The target was human S100-A7, also called psoriasin, a small calcium-binding protein of the skin. The site was an almost entirely helical surface, where methionine, leucine and aromatic side chains lay alongside asparagines, serines and histidines.

Target sequence: SNTQAERSIIGMIDMFHKYTRRDDKIEKPSLLTMMKENFPNFLSACDKKGTNYLADVFEKKDKNEDKKIDFSEFLSLLGDIATDYHKQSHGAAPCSGGSQ

Starting binder, a 68-residue minibinder: QNPFVVVIIFFLIELELKDFDNGKSEKEVIKYFRKSVKLLMKATGVDDEELLEESISLLKDLIEIRKQ

Modelled complex:
């Protein structure tokens, strides 16, 4: 049977594929939906600070400019979100943007 | 449970291990980790005390390995 780490990775891959098309990539509307469904309070904190996080997040993560987000770019986005929570625990304001 | 939360917790563990390697005390690292995970859980609507405590236990185990 799978370890806890293996089950977590499998579950995250399954969640990623909830938002992908047949090419295993996420298009812009689906990325925005993913953010709204899974991180609504993060987005609200950014909005209250005057930051529209969704306005440019897709273009920032679409490093190869093919208008789609692959799995590695998706993981980079999750890392950015984690970094923001880490900074908040050390006293930074929400949505400080330091990892971009 | 939300697998994005679990993946973000693994990122948070790595960030705290980096702080420990850079000289932060274990006590400080655990304090900030707990705070970070609680912020994440509140932000995502996840209320999973077992996941929080398991995550802290994992971080403590990883710190112990690094002391050796």
């Amino acid at each position: 049977s799978n370890t806890q780490a293996e089950r977590s990775i499998i579950g995250m891959i399954d969640m990623f594929h909830k938002y992908t098309r047949r090419d295993d990539k996420i298009e812009k509307p689906s990325l925005l939906t993913m953010m709204k469904e899974n991180f609504p309070n993060f987005l609200s904190a950014c909005d209250k600070k005057g930051t529209n996080y969704l306005a440019d997040v897709f273009e920032k993560k679409d490093k190869n400019e093919d208008k789609k987000i692959d799995f590695s770019e998706f993981l980079s986005l999750l890392g950015d979100i984690a970094t923001d929570y880490h900074k908040q625990s050390h006293g930074a304001a929400p949505c400080s943007g330091g990892s971009q | 449970q939300n697998p994005f939360v679990v993946v973000i917790i693994f990122f948070l563990i790595e960030l705290e291990l980096k702080d420990f390697d850079n000289g932060k005390s274990e006590k400080e690292v655990i304090k900030y980790f707990r705070k970070s995970v609680k912020l994440l859980m509140k932000a995502t609507g996840v209320d999973d005390e077992e996941l929080l405590e398991e995550s802290i236990s994992l971080l403590k185990d990883l710190i112990e390995i690094r002391k050796q």

All structures and binding effects described here were predicted by computation, not measured in a laboratory.

In the starting design, the binder's first helix placed Phe4 against target Met15, Met34, Asn38, Phe39 and Phe74, and Phe11 against target Leu78, Gly79 and Ala82. Its second helix ran from Tyr32, beside target Ser89 and His90, to Ala43, beside target Asn41 and Tyr85. Each variant was made from the best design at the time, the current lead, and compared with it.

The binder with L15R/L39N was predicted to bind less avidly than the starting design, which remained the current lead. Binder Leu15 had rested against target His86, and binder Leu39 against target Gln88. The variant could not be placed reliably on the target. Trading both leucines for polar side chains may have cost nonpolar packing, but neither mutation was tested alone.

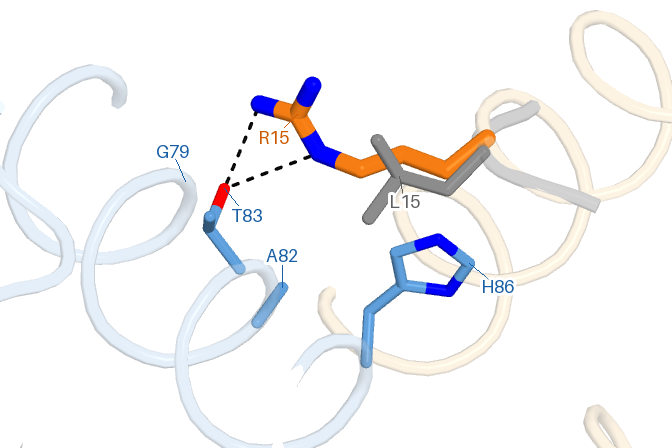
L15R is shown near target Ala82, Thr83 and His86, with the old side chain gray, the new one orange and target residues blue. Only one of the repeated predictions is pictured each time, with dashes for its possible hydrogen bonds; the description keeps to bonds found in a majority of the models.

The L15N/Y32M/K35R/A43S variant was modelled as about equal to the current lead in binding and was not kept. In the lead, binder Leu15 touched target His86, binder Tyr32 and Lys35 met target Ser89, and the backbone of binder Ala43 hydrogen-bonded to target Asn41. With no dependable model of the new complex, contacts could not explain why so much change made so little difference.

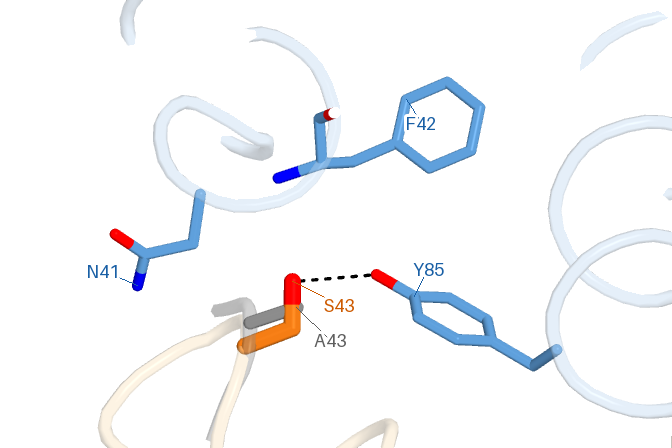
A43S is shown beside target Asn41, Phe42 and Tyr85.

Incorporating K35Q/S36M was expected to reduce affinity, so the current lead stood. Both binder positions had engaged target Ser89, Lys35 by packing and Ser36 through a hydrogen bond. Methionine is bulkier than serine and lacks its hydroxyl, so it may have fitted poorly, although the variant's placement was too uncertain to tell.

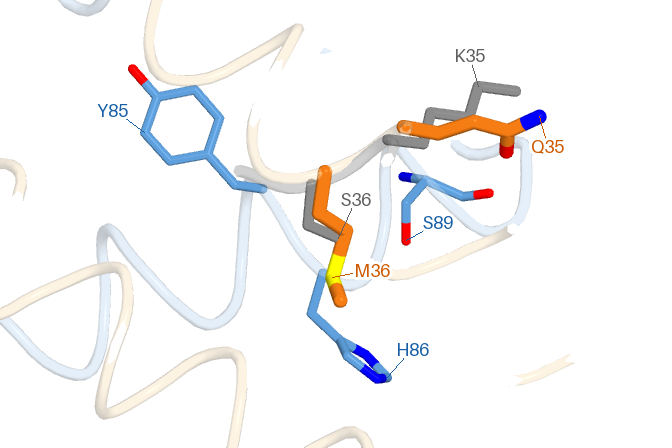
S36M and K35Q are shown with target Tyr85, His86 and Ser89.

With F4I/A43E, the binder was predicted to bind more avidly, and it became the current lead. Binder Ile4 kept target Met15 and Phe39, gave up Met34, Asn38 and Phe74, and reached Met12 and Leu78. Binder Glu43 lay against target Phe39, Asn41 and Tyr85 and hydrogen-bonded to Asn41 and to the backbone of Asn41 and Phe42. Binder Leu39 also gained target Tyr85. A carboxylate is a natural partner for exposed backbone NH groups, which could explain the gain, though either mutation may have contributed.

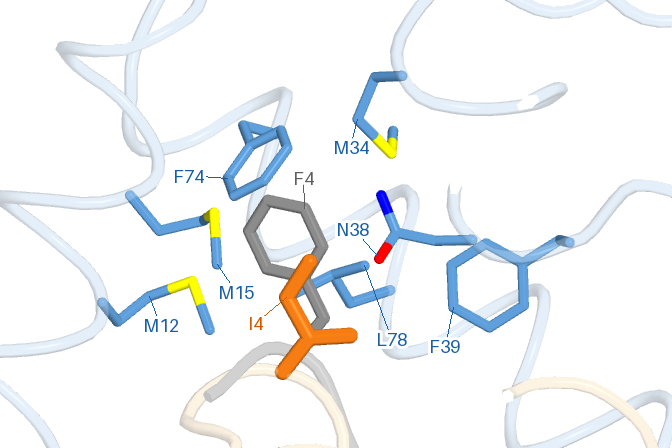
F4I is shown among target Met12, Met15, Phe39, Phe74 and Leu78.

The F11I/L39N variant was computed to be probably a weaker binder than the current lead and was set aside. Binder Ile11 retained target Ala82 but lost Leu78 and Gly79, while binder Asn39 retained target Tyr85 but lost Gln88. The shorter, branched isoleucine apparently could not span the surface that phenylalanine had covered. Gains elsewhere, including a hydrogen bond from binder Asp19 to target His90, did not seem to compensate.

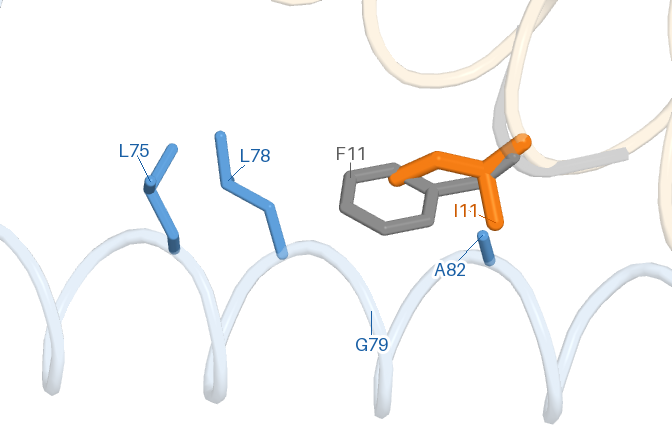
F11I is shown opposite target Leu75, Leu78, Gly79 and Ala82.

Introducing F11M/E43D left predicted affinity about the same, and the current lead was retained. Binder Met11 covered target Leu78, Gly79 and Ala82 as phenylalanine had, suggesting that a long, flexible chain could stand in for the ring. Binder Asp43 lacked the glutamate's bonds to the target backbone, but hydrogen-bonded to target Asn41 and Tyr85, perhaps a roughly even exchange.

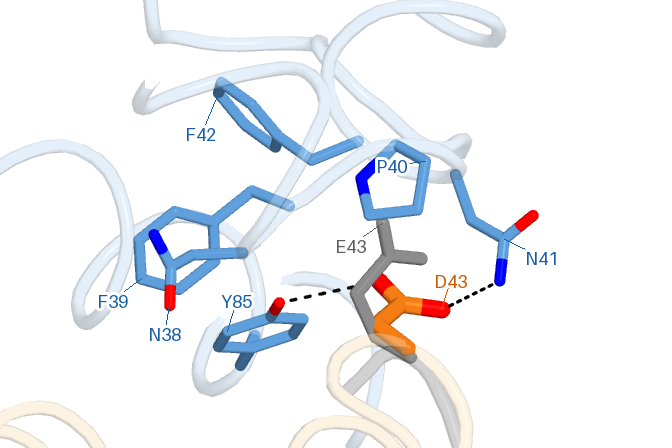
E43D is shown near target Phe39, Asn41, Phe42 and Tyr85.

The binder carrying I4L/L39I/E43D/I65E was expected to bind more avidly than the current lead and replaced it. Binder Leu4 let go of target Met12 but recovered Asn38 and Phe74 while holding Met15, Phe39 and Leu78. Binder Ile39 added target Ser89 to Tyr85 and Gln88, and binder Ile8 gained target Tyr85. Binder Asp43 sat against target Asn41 and Tyr85 without hydrogen bonds in this model, and Glu65, on the binder's third helix, made no lasting contact. Better nonpolar fit was a plausible cause, though no mutation was isolated.

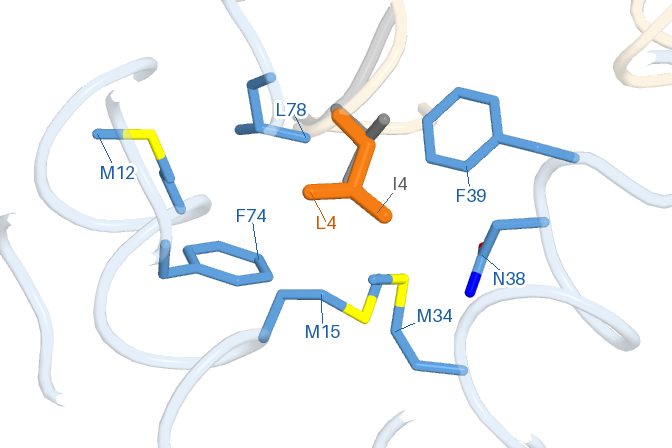
I4L is shown among target Met15, Asn38, Phe39, Phe74 and Leu78.

The L4F/L15A/Y32R/D43E variant was modelled as a far weaker binder than the current lead and was dropped. No reliable bound arrangement emerged. Binder Phe4 and Glu43 had each appeared in earlier leads, whereas Ala15 shortened a side chain that had touched target His86, and Arg32 replaced the ring lying on target Ser89 and His90. Those new mutations may have loosened that end of the interface, but the reversions could also have mattered.

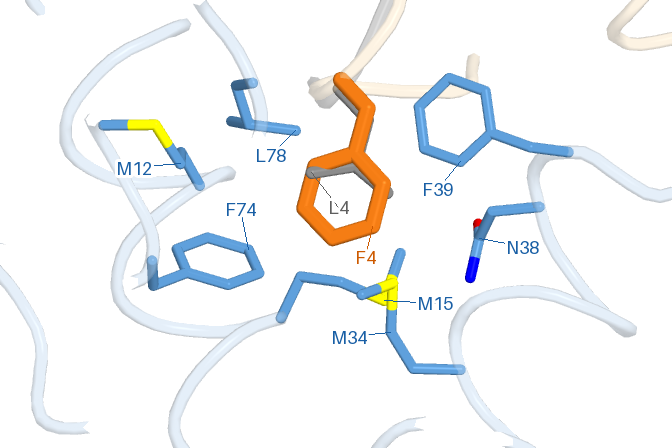
L4F is shown with target Met15, Met34, Asn38, Phe39 and Phe74.

Incorporating F11M/K42Q probably reduced predicted affinity, and the current lead stayed. Binder Met11 again preserved the contacts with target Leu78, Gly79 and Ala82. Binder Gln42 formed a hydrogen bond through its backbone to target Asn41, which the lysine had only grazed. However, binder Leu4 lost target Leu78, binder Ile8 lost target Tyr85, and binder Lys35 lost its bond to the backbone of target Ser89. Any penalty may therefore have arisen away from the mutated positions.

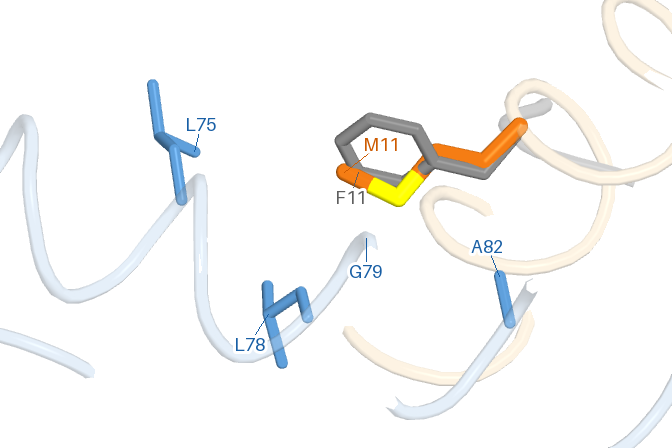
F11M is shown beside target Leu78, Gly79 and Ala82.

The binder with F11I/I39N/D43G/S55A was predicted to bind far less avidly than the current lead and was discarded. Its position on the target was unresolved. The mutations shortened binder Phe11, made binder Ile39 polar, and removed the binder Asp43 side chain that had met target Asn41 and Tyr85. Glycine also tends to destabilize helices. Ser55, on the binder's third helix, had no persistent target contact, so the interface mutations were the likelier causes.

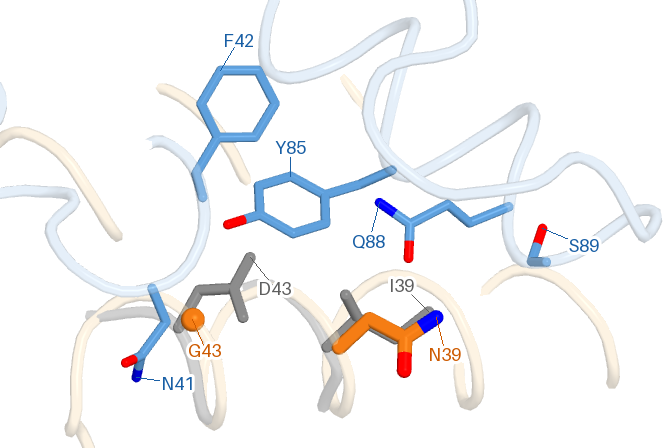
D43G and I39N are shown with target Asn41, Tyr85, Gln88 and Ser89.

The F11L/D43A variant was computed to be a much weaker binder than the current lead and was not kept. Binder Leu11 touched target Leu78 and Ala82 but missed Gly79, and binder Leu4 lost target Phe74 and Leu78. Binder Ala43 met target Phe42 and Tyr85 and formed backbone-to-backbone hydrogen bonds with Asn41 and Phe42. These bonds apparently did not offset the missing carboxylate, the altered packing along the first helix, or both.

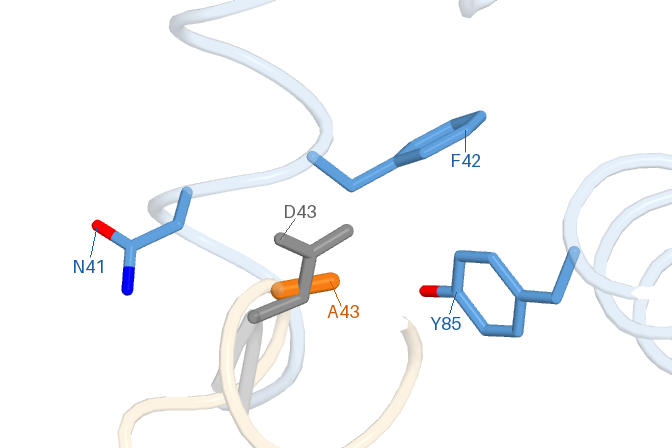
D43A is shown next to target Asn41, Phe42 and Tyr85.

Introducing P3I/K35Y was expected to reduce affinity sharply, leaving the current lead in place. Binder Ile3 kept the proline's contacts with target Gly11 and Met15 and added Ser8, while neighbouring binder Leu4 lost target Phe74. Binder Tyr35 still touched target Ser89 but no longer bonded to its backbone. These modest changes did not explain so large a drop. Proline often suits the start of a helix, so its role may have been structural.

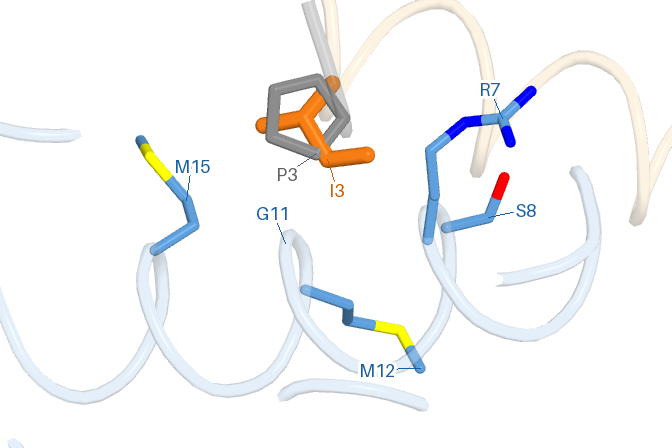
P3I is shown near target Ser8, Gly11, Met12 and Met15.

With L4D/K35Y/L40Q/K42N, the binder was predicted to bind far less avidly, and the current lead was kept. No trustworthy complex was obtained. Binder Leu4 had nestled among target Met15, Phe39, Phe74 and Leu78, where burying a charged aspartate would probably be costly. Binder Leu40, which had leaned on target Tyr85, also became polar, and the mutations beside target Ser89 and Asn41 may have added to the loss.

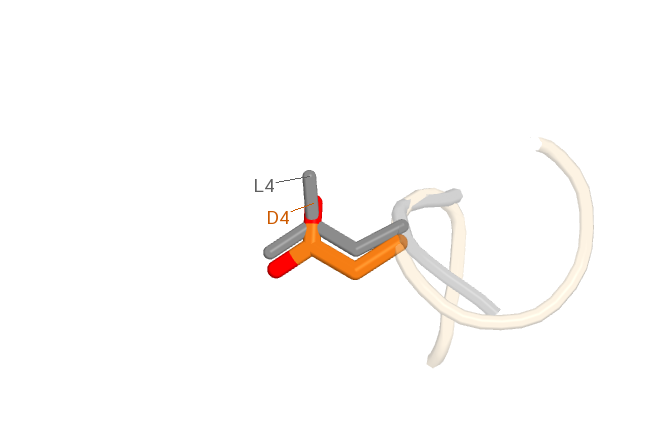
L4D is shown with the old binder overlaid on the new pose and no target residue near enough to draw.

The Y32Q/D43E variant was modelled as a far weaker binder than the current lead and was set aside. Binder Gln32 still touched target Ser89 and His90 and added a hydrogen bond to Ser89, while binder Glu43 bonded to the backbone of target Asn41 and Phe42. Elsewhere, binder Ile8 lost target Tyr85, and target Ser89 lost its contact with binder Ile39 and its bond to binder Lys35. Since glutamate had served in an earlier lead, losing the aromatic ring was the more tempting explanation, although Y32M had been tolerated in another combination.

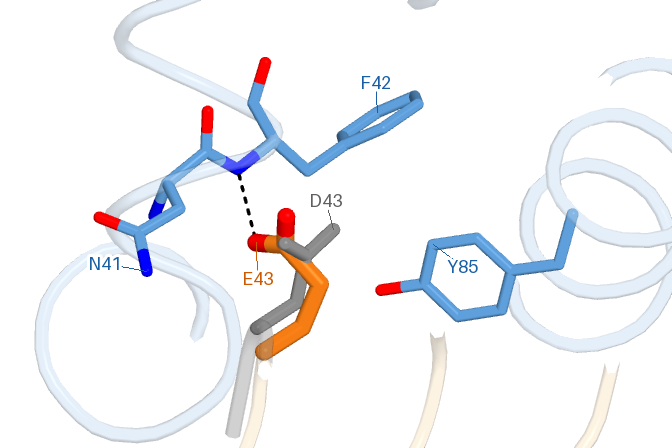
D43E is shown beside target Asn41, Phe42 and Tyr85.

Incorporating F11M/E14Q/K18E/K24L boosted predicted affinity, and this variant became the current lead. Binder Met11 kept target Leu78, Gly79 and Ala82. Binder positions 14 and 18 made no stable target contact before or after, and loop residue Leu24 only brushed target His90, as the lysine had. Binder Asp19 gained a hydrogen bond to target His90, binder Ser36 exchanged its bond to target Ser89 for packing against Tyr85, and binder Ile39 lost target Ser89. Earlier variants containing F11M had brought no gain, so the altered surface charges may have helped, but the contacts left the cause unclear.

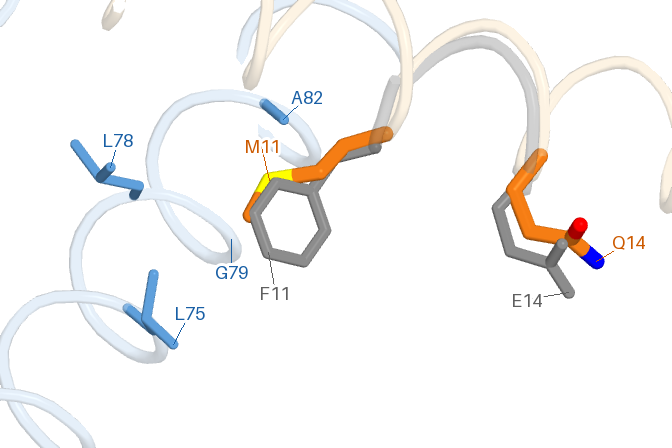
F11M and E14Q are shown with target Leu75, Leu78, Gly79 and Ala82.

The binder with L4I/Y32R/I39N/D43A was expected to bind far less avidly than the current lead and was not adopted. It could not be positioned with confidence. In the lead, binder Asp43 hydrogen-bonded to target Tyr85 and to the backbone of Asn41 and Phe42, which an alanine side chain cannot do. Binder Leu4, Tyr32 and Ile39 had all supplied packing, so the damage may have been spread across the site.

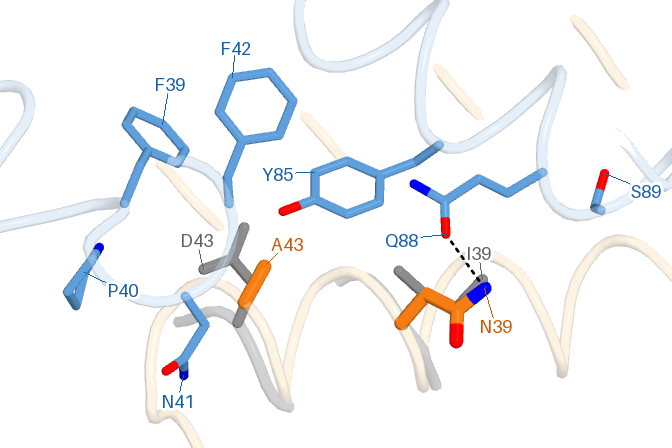
D43A and I39N are shown near target Phe39, Asn41, Phe42, Tyr85 and Gln88.

The best design overall carried F4L/F11M/E14Q/K18E/K24L/L39I/A43D/I65E relative to the start. It was predicted to bind far better than the starting design, with moderate confidence in the modelled interface.

Final sequence: QNPLVVVIIFMLIQLELEDFDNGLSEKEVIKYFRKSVKILMKDTGVDDEELLEESISLLKDLIEERKQ

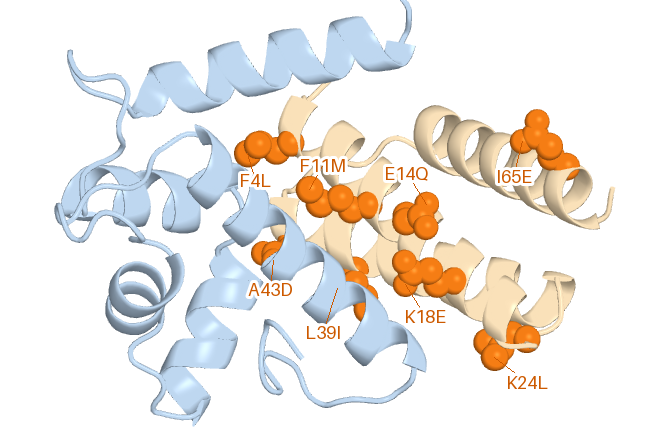
The whole final complex is shown with the target pale blue, the binder pale orange and side chains that differ from the start as orange spheres.

On the binder's first helix, the predictions favored leucine at position 4, among target Met15, Phe39, Phe74 and Leu78, and methionine or phenylalanine at position 11, spanning target Leu78, Gly79 and Ala82. Every lead also kept binder Pro3, along with binder Leu12, Leu15, Glu16 and Asp19 around target His86. On the second helix, they favored an acidic residue at position 43 beside target Asn41, Phe42 and Tyr85, aliphatic residues at 39 and 40 against target Tyr85, and tyrosine at 32 over target Ser89 and His90.

The predictions disfavored combinations that gave the binder a charge at position 4, isoleucine or leucine at 11, arginine or glutamine at 32, tyrosine at 35 or asparagine at 39, or that replaced Asp43 with alanine or glycine. Because mutations always came in groups, each preference remained an inference. Overall, the models favored nonpolar packing along both helices with a carboxylate near target Asn41, and added hydrogen bonds did not reliably make up for lost packing.